Student: A tryptophan on one of the target's strands meets both chains of this antibody Fv. The target is an Acinetobacter SPOR domain-containing protein.

Target sequence: EKRQAEADKKAAEAKRQAEAEKKAEAEKARELLENGDKKWMVQVALAANQANADAVVSKLRAKGYKVTTSPTSKGIRIMVGPAKDRDTADAARKKITSDSSLNMKSAWVIDWVPLDQR

Starting Fv: VH: EVQLVQSGAEVKKPGESLKISCKGSGYMFTFYNIGWVRQMPGKGLEWMGMIGPRSGEAYYSEKFKVQVTISADKSISTAYLQWSSLKASDTAMYYCARLDSDRLLAMDYWGQGTLVTVSS VL: DIVMTQTPLSLSVTPGQPASISCRSSQSSLQSLILIIVHWYLQKPGQSPQLLIYEIDKRYSGVPDRFSGSGSGTDFTLKISRVEAEDVGVYYCMQGHGQDITFGQGTKVEIK

Predicted complex (target, then binder):
């Protein structure tokens, strides 16, 4: 009886969490479609704090890149862009990953939709 | 409900081509990368690469860069893993998984796997 | 490429006892301003892998609170406070928040 009640509670909790995640995903998708303004960015790094982010940003700007930062739950996403199209973003990514002085081999083109306040 | 459903098991001979699929449902397919993971018999997980379905841009680990092609057809919410010429060493289980960039590329949903057996 | 080294590779645990799995990155924190992010997966016998812990220390939906993750720099740990029979399987760490994604070798957890 106690094991069944606990199993039922866990099942109900998991269902609520799954529904909340699905609702949040649908809301996020609608916001992106409504904004309609897509950007091609190159994510180059995730910095642990603002001081590290500032250092990475300074490095990239010294080499002539346009840099945008965006917060995440664990750090600060650092991106180069926007690029006018996908091919331009990919060319920038290749240039960044091949530059040994940057040490940014993990860079990838992110399909990013900016919020209005950015 | 989010699901990734992979194509069925394959038995092939060396030199044959193969294209296996991973169909996503229950979410906005173009908002998440799809990754491919190899597991050889009795071995651990190996990262093969990923694709952004909206961009069509694929990223490969160095080991697999020239061995496979990763592609997607966003109109049917499907990603593909493809060999032009299979080898016996390609015998493995292949998983697809959804990567969530907002969760820093955690793979939150996985397909059931496609067993590929390549033997003479 | 970043290599993720797991220890131990195999672990035999008496039910109810704790287990700890370590994952170390080859990337030096002294030479990088880049944060290393680790996720943990469990592959139970005969099943697909499943997400346990994401972003170092966050439990995924439905994961029991006996699982916890921690770490920083290059060293990361998954802990199971009290191992149960259903926890048997192979545990993998994975690093990556860009195209350079790698798995650890796996740690097989068995019941004594």
């Amino acid at each position: 009886e106690k094991r069944q009640a606990e199993a039922d509670k866990k099942a109900a909790e998991a269902k609520r969490q799954a529904e909340a995640e699905k609702k949040a995903e649908a809301e996020k998708a609608r916001e992106l479609l409504e904004n309609g303004d897509k950007k091609w960015m190159v994510q180059v790094a995730l910095a642990a704090n603002q001081a590290n982010a500032d250092a990475v940003v300074s490095k990239l700007r010294a080499k002539g890149y346009k840099v945008t930062t965006s917060p995440t739950s664990k750090g600060i996403r650092i991106m180069v862009g926007p690029a006018k199209d996908r091919d331009t973003a990919d060319a920038a990514r290749k240039k960044i990953t091949s530059d040994s002085s940057l040490n940014m081999k993990s860079a990838w083109v992110i399909d990013w939709v900016p919020l209005d306040q950015r | 409900e989010v699901q990734l459903v992979q194509s069925g098991a394959e038995v092939k001979k060396p030199g044959e081509s193969l294209k296996i699929s991973c169909k996503g449902s229950g979410y906005m397919f173009t908002f998440y990368n799809i990754g491919w993971v190899r597991q050889m018999p009795g071995k651990g997980l190996e990262w093969m690469g990923m694709i952004g379905p909206r961009s069509g841009e694929a990223y490969y680990s160095e080991k697999f860069k020239v061995q496979v092609t990763i592609s997607a057809d966003k109109s049917i919410s499907t990603a593909y893993l493809q060999w032009s010429s299979l080898k016996a060493s390609d015998t493995a289980m292949y998983y697809c998984a959804r990567l969530d960039s907002d969760r820093l590329l955690a793979m939150d949903y996985w397909g059931q796997g496609t067993l590929v057996t390549v033997s003479s | 490429d970043i290599v993720m080294t797991q220890t131990p590779l195999s672990l035999s645990v008496t039910p109810g006892q704790p287990a700890s799995i370590s994952c170390r990155s080859s990337q030096s924190s002294l030479q990088s301003l880049i944060l290393i992010i680790v996720h943990w997966y469990l592959q139970k016998p005969g099943q697909s892998p499943q997400l346990l812990i994401y972003e170092i220390d966050k439990r995924y939906s439905g994961v029991p609170d006996r699982f916890s993750g921690s770490g920083s720099g290059t060293d990361f740990t998954l802990k199971i406070s009290r191992v149960e029979a259903e926890d048997v399987g192979v545990y993998y760490c994975m690093q990556g928040h860009g195209q350079d994604i790698t798995f650890g070798q796996g740690t097989k957890v068995e019941i004594k």

How should I read the variants?

Tutor: That tryptophan is Trp108. Binder residues are marked HC or LC, for heavy or light chain, and unmarked residues are the target's. Numbering runs sequentially along each chain. All structures and changes in binding are computed, not measured.

Student: LC His97 touches Leu46 and has backbone hydrogen bonds with Gln43 and Trp108. What does LC His97→Tyr do?

Tutor: It ranks about the same, so the start remains the incumbent. Tyrosine keeps those contacts, suggesting that either ring serves.

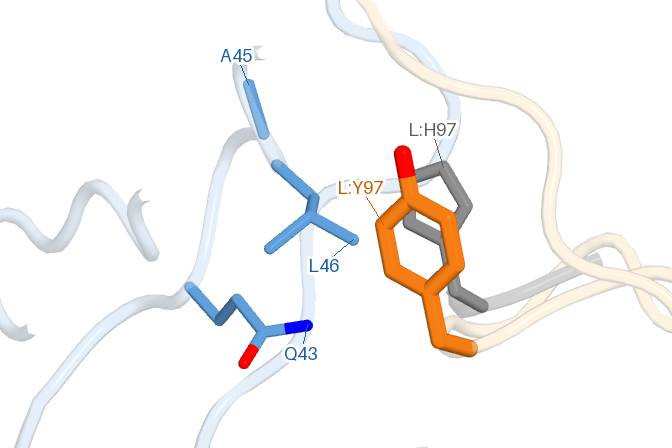
LC His97→Tyr, old side chain gray and new orange, with the target's Gln43, Ala45 and Leu46 in blue. Each close-up shows one of several predicted models, with close polar atoms joined by dashes; some don't hold up in repeat predictions, and the text doesn't count them.

Student: LC Gln99 lies against Ser106, pairs backbones with it and hydrogen-bonds to Ala107's backbone. And LC Gln99→Ser?

Tutor: That is predicted to boost binding and becomes the incumbent. Serine keeps the pairing and bonds to Ser106's backbone instead of Ala107's, while HC Glu57 gains a salt bridge with Arg86. A short polar side chain may fit this loop more easily.

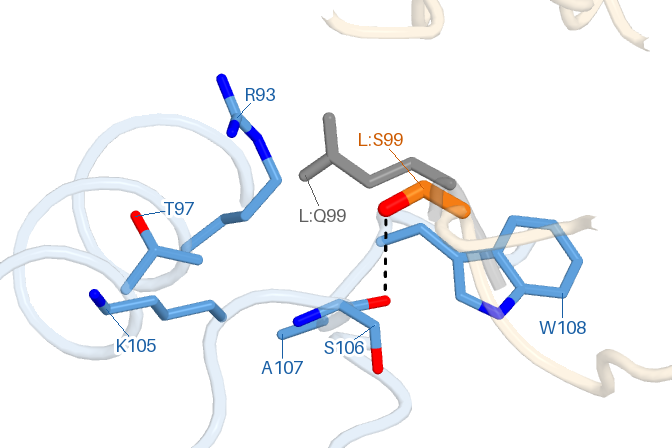
LC Gln99→Ser beside Ser106, Ala107 and Trp108.

Student: What about LC Tyr60→Gly, where tyrosine has no lasting target contact?

Tutor: The ranking holds level and tyrosine stays. Glycine doesn't engage the target either, which probably explains it.

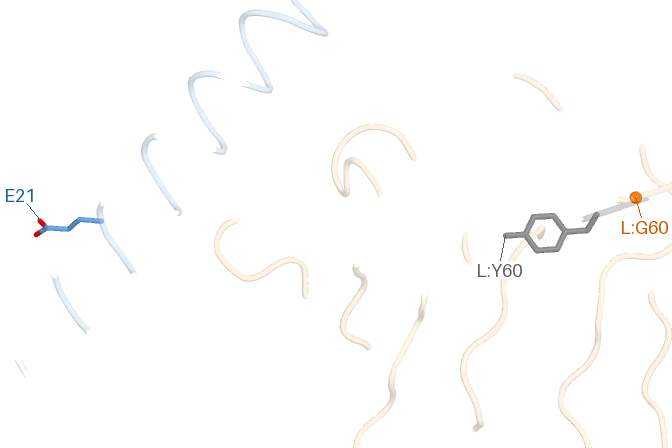
LC Tyr60→Gly, shown with Glu21.

Student: In the incumbent, LC His97 touches Ala45 as well as Leu46. How does LC His97→Gln fare?

Tutor: It comes out ahead in the prediction and is carried forward. Glutamine retains the backbone bonds and Leu46 contact, though not Ala45. LC Ser32 gains a backbone bond with Asn52, and LC Ser99 loses its new bond to Ser106. A flexible amide may sit better here than a ring.

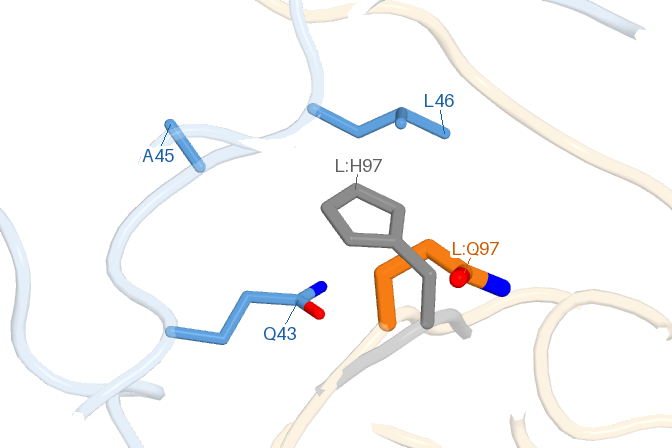
LC His97→Gln near Gln43, Ala45 and Leu46.

Student: With that glutamine resting on Leu46, what of LC Gln97→Leu?

Tutor: It ranks far worse, so glutamine stays. Leucine has the same partners, but the LC Ser32 bond disappears, along with HC Leu104's contact with Thr72 and a salt bridge from HC Glu57 to Arg93. Histidine, tyrosine and glutamine all have polar groups, so this position may need one.

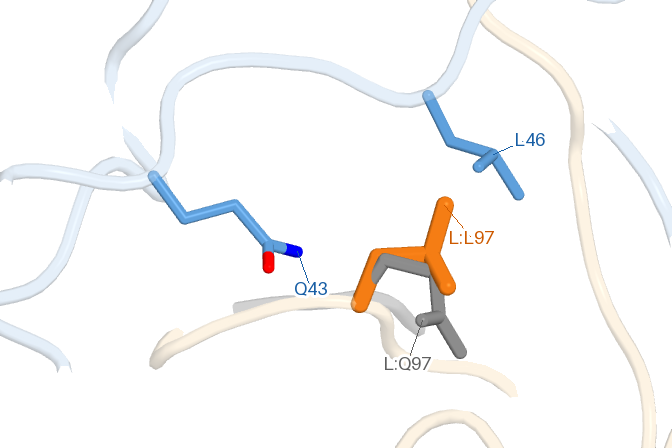
LC Gln97→Leu with Gln43 and Leu46.

Student: LC Asp100 leans on Ser106. What follows from LC Asp100→Leu?

Tutor: The mutation is predicted to diminish binding and is dropped. Leucine still meets Ser106, but LC Gln97 loses Leu46 and LC Ser32 loses Asn52. A greasy side chain at this polar spot may unsettle the neighbouring loops.

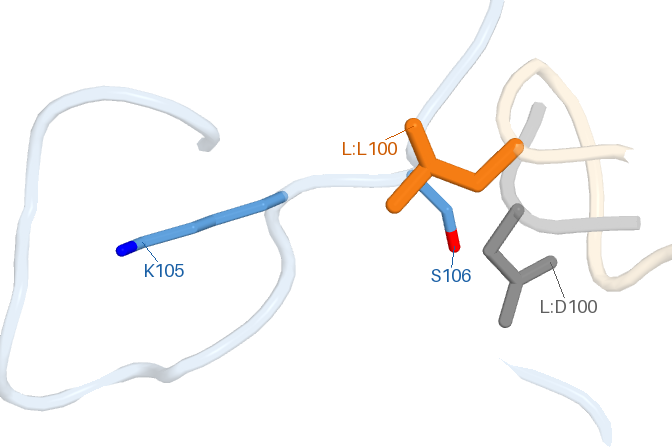
LC Asp100→Leu beside Lys105 and Ser106.

Student: HC Ser55 sits against Trp40 and has a backbone hydrogen bond with Arg86. How about HC Ser55→Arg?

Tutor: It comes out far behind in the prediction, and serine is retained. Arginine touches Trp40 and forms a salt bridge with Asp111, but the Arg86 bond goes, and HC Arg54 no longer nestles against Trp40 and Asp111. The bulky newcomer probably crowds its neighbour, costing more than the salt bridge repays.

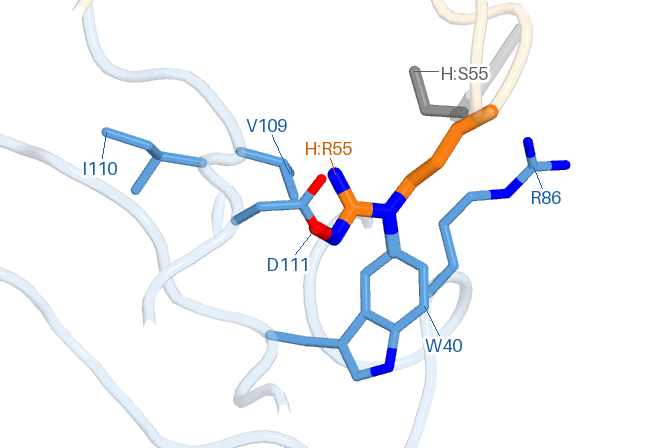
HC Ser55→Arg near Trp40, Arg86 and Asp111, with the old binder overlaid on the new pose.

Student: HC Glu57 forms a salt bridge with Arg93 and lies near the similarly charged Asp90. What happens with HC Glu57→Ile?

Tutor: This variant ranks better and takes over as incumbent. Isoleucine gives up the salt bridge and settles against Arg86, Asp90 and Val109. Relief of charge repulsion, added nonpolar contact, or both could account for the gain.

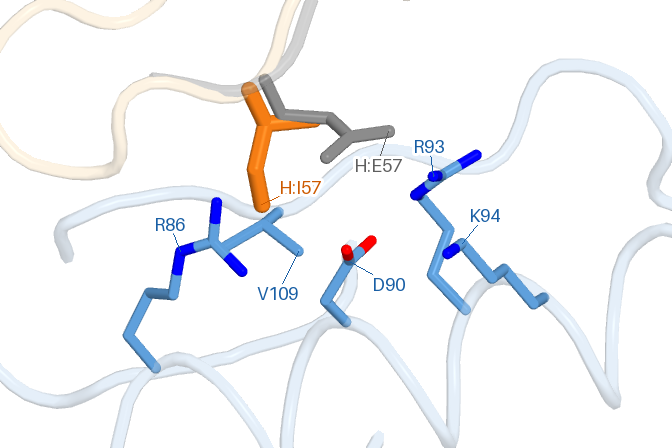
HC Glu57→Ile among Arg86, Asp90, Arg93 and Val109.

Student: LC Leu35 pairs backbones with Leu46 and touches it, Ala48 and Lys74. Does LC Leu35→Gln matter?

Tutor: Predicted binding hardly moves, so leucine stays. Glutamine loses Lys74 but keeps the rest. The backbone bond, which either residue can supply, may be what counts.

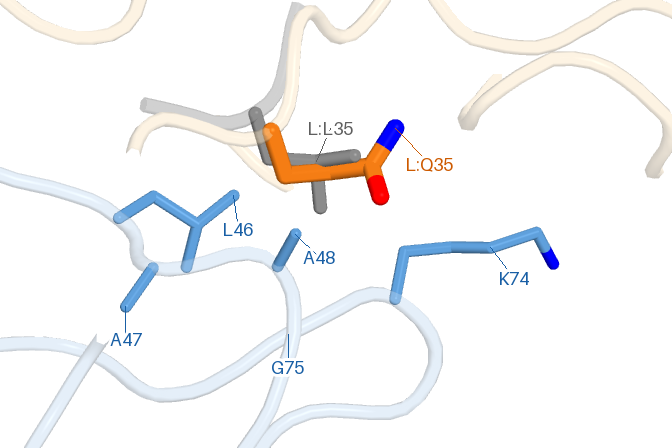
LC Leu35→Gln with Leu46, Ala48 and Lys74.

Student: And HC Met28→Thr, where methionine only grazes Arg30 and Glu34?

Tutor: It ranks alongside the incumbent and isn't adopted. Threonine makes firmer contact with Glu34, but this spot seems too peripheral to matter much.

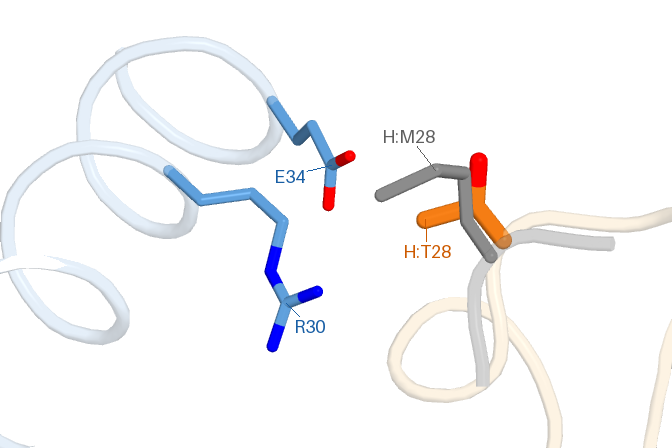
HC Met28→Thr near Arg30 and Glu34.

Student: HC Phe31 lies against Glu34 and Lys38. Where does HC Phe31→Ser land?

Tutor: Roughly level in the prediction, leaving phenylalanine in place. Serine hydrogen-bonds to Lys38, and HC Arg54 gains a salt bridge with Glu31. These polar contacts may offset the lost ring.

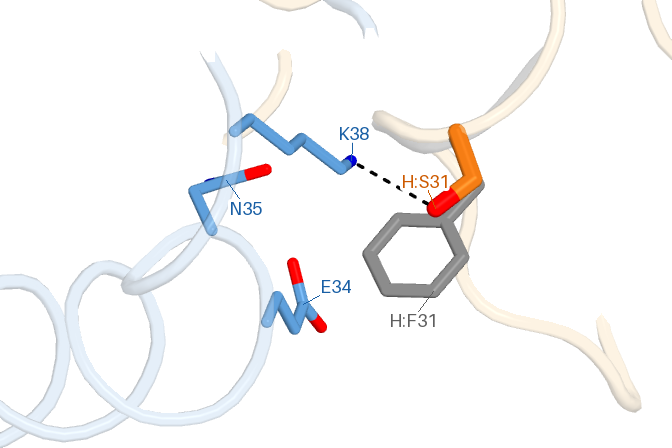
HC Phe31→Ser beside Glu34, Asn35 and Lys38.

Student: LC Ile34 contacts Ala45. What does LC Ile34→Val change?

Tutor: Little in the ranking, so the incumbent stands. The shorter valine leaves Ala45 and just brushes Leu46, suggesting that the original contact contributes little.

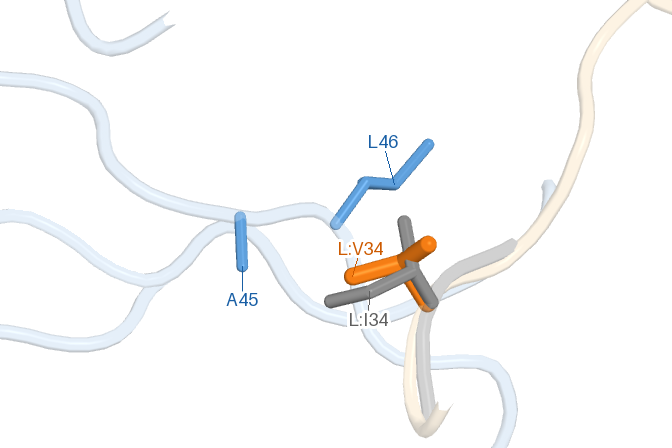
LC Ile34→Val with Ala45 and Leu46.

Student: HC Asp102 has a salt bridge with Arg118. What about HC Asp102→Glu?

Tutor: The prediction is about even, and aspartate stays. Glutamate preserves the bridge, which apparently tolerates either length.

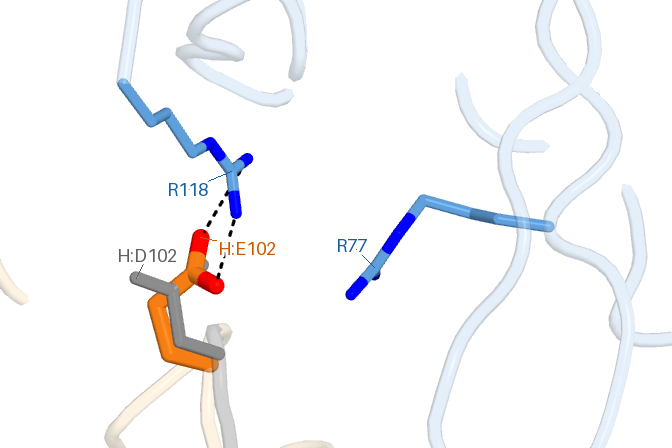
HC Asp102→Glu near Arg77 and Arg118.

Student: HC Ser55 still touches Trp40 and bonds with Arg86. How does HC Ser55→Gly compare?

Tutor: It ranks much the same, so serine remains. Glycine loses Trp40 but keeps the backbone bond with Arg86. Set beside arginine's result, that suggests smallness matters more than serine's hydroxyl.

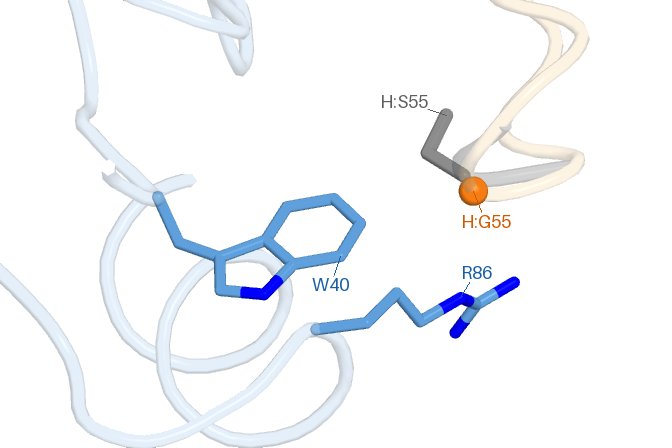
HC Ser55→Gly beside Trp40 and Arg86.

Student: Which design is best overall?

Tutor: The one carrying LC Gln99→Ser + LC His97→Gln + HC Glu57→Ile. It ranks far better than the start, and its interface is modelled with confidence.

Its sequence: VH: EVQLVQSGAEVKKPGESLKISCKGSGYMFTFYNIGWVRQMPGKGLEWMGMIGPRSGIAYYSEKFKVQVTISADKSISTAYLQWSSLKASDTAMYYCARLDSDRLLAMDYWGQGTLVTVSS VL: DIVMTQTPLSLSVTPGQPASISCRSSQSSLQSLILIIVHWYLQKPGQSPQLLIYEIDKRYSGVPDRFSGSGSGTDFTLKISRVEAEDVGVYYCMQGQGSDITFGQGTKVEIK

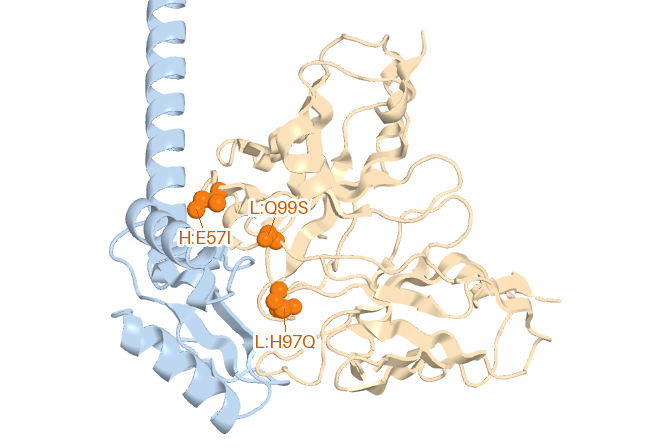
The whole final complex, target pale blue and binder pale orange, with side chains that differ from the start as orange spheres.

Student: So what does this target want from a binder?

Tutor: The favored model covers Trp108 with HC Met50, HC Tyr59 and HC Leu105, and Leu46 with HC Leu104, LC Leu35 and LC Ile37. Around these largely nonpolar patches, salt bridges join HC Arg54 to Asp111, HC Asp102 to Arg118 and LC Asp57 to Lys74. Most of those positions go unvaried, so their importance is inferred from the structure.

Among the variants, the predictions favor polar residues in the third LC binding loop: glutamine at 97, a short serine at 99 and aspartate at 100. They also favor isoleucine over glutamate at HC 57, near Asp90, and a small residue at HC 55 that leaves HC Arg54 room. They argue against leucine at LC 97 or LC 100, and against arginine at HC 55, even though it offers a salt bridge.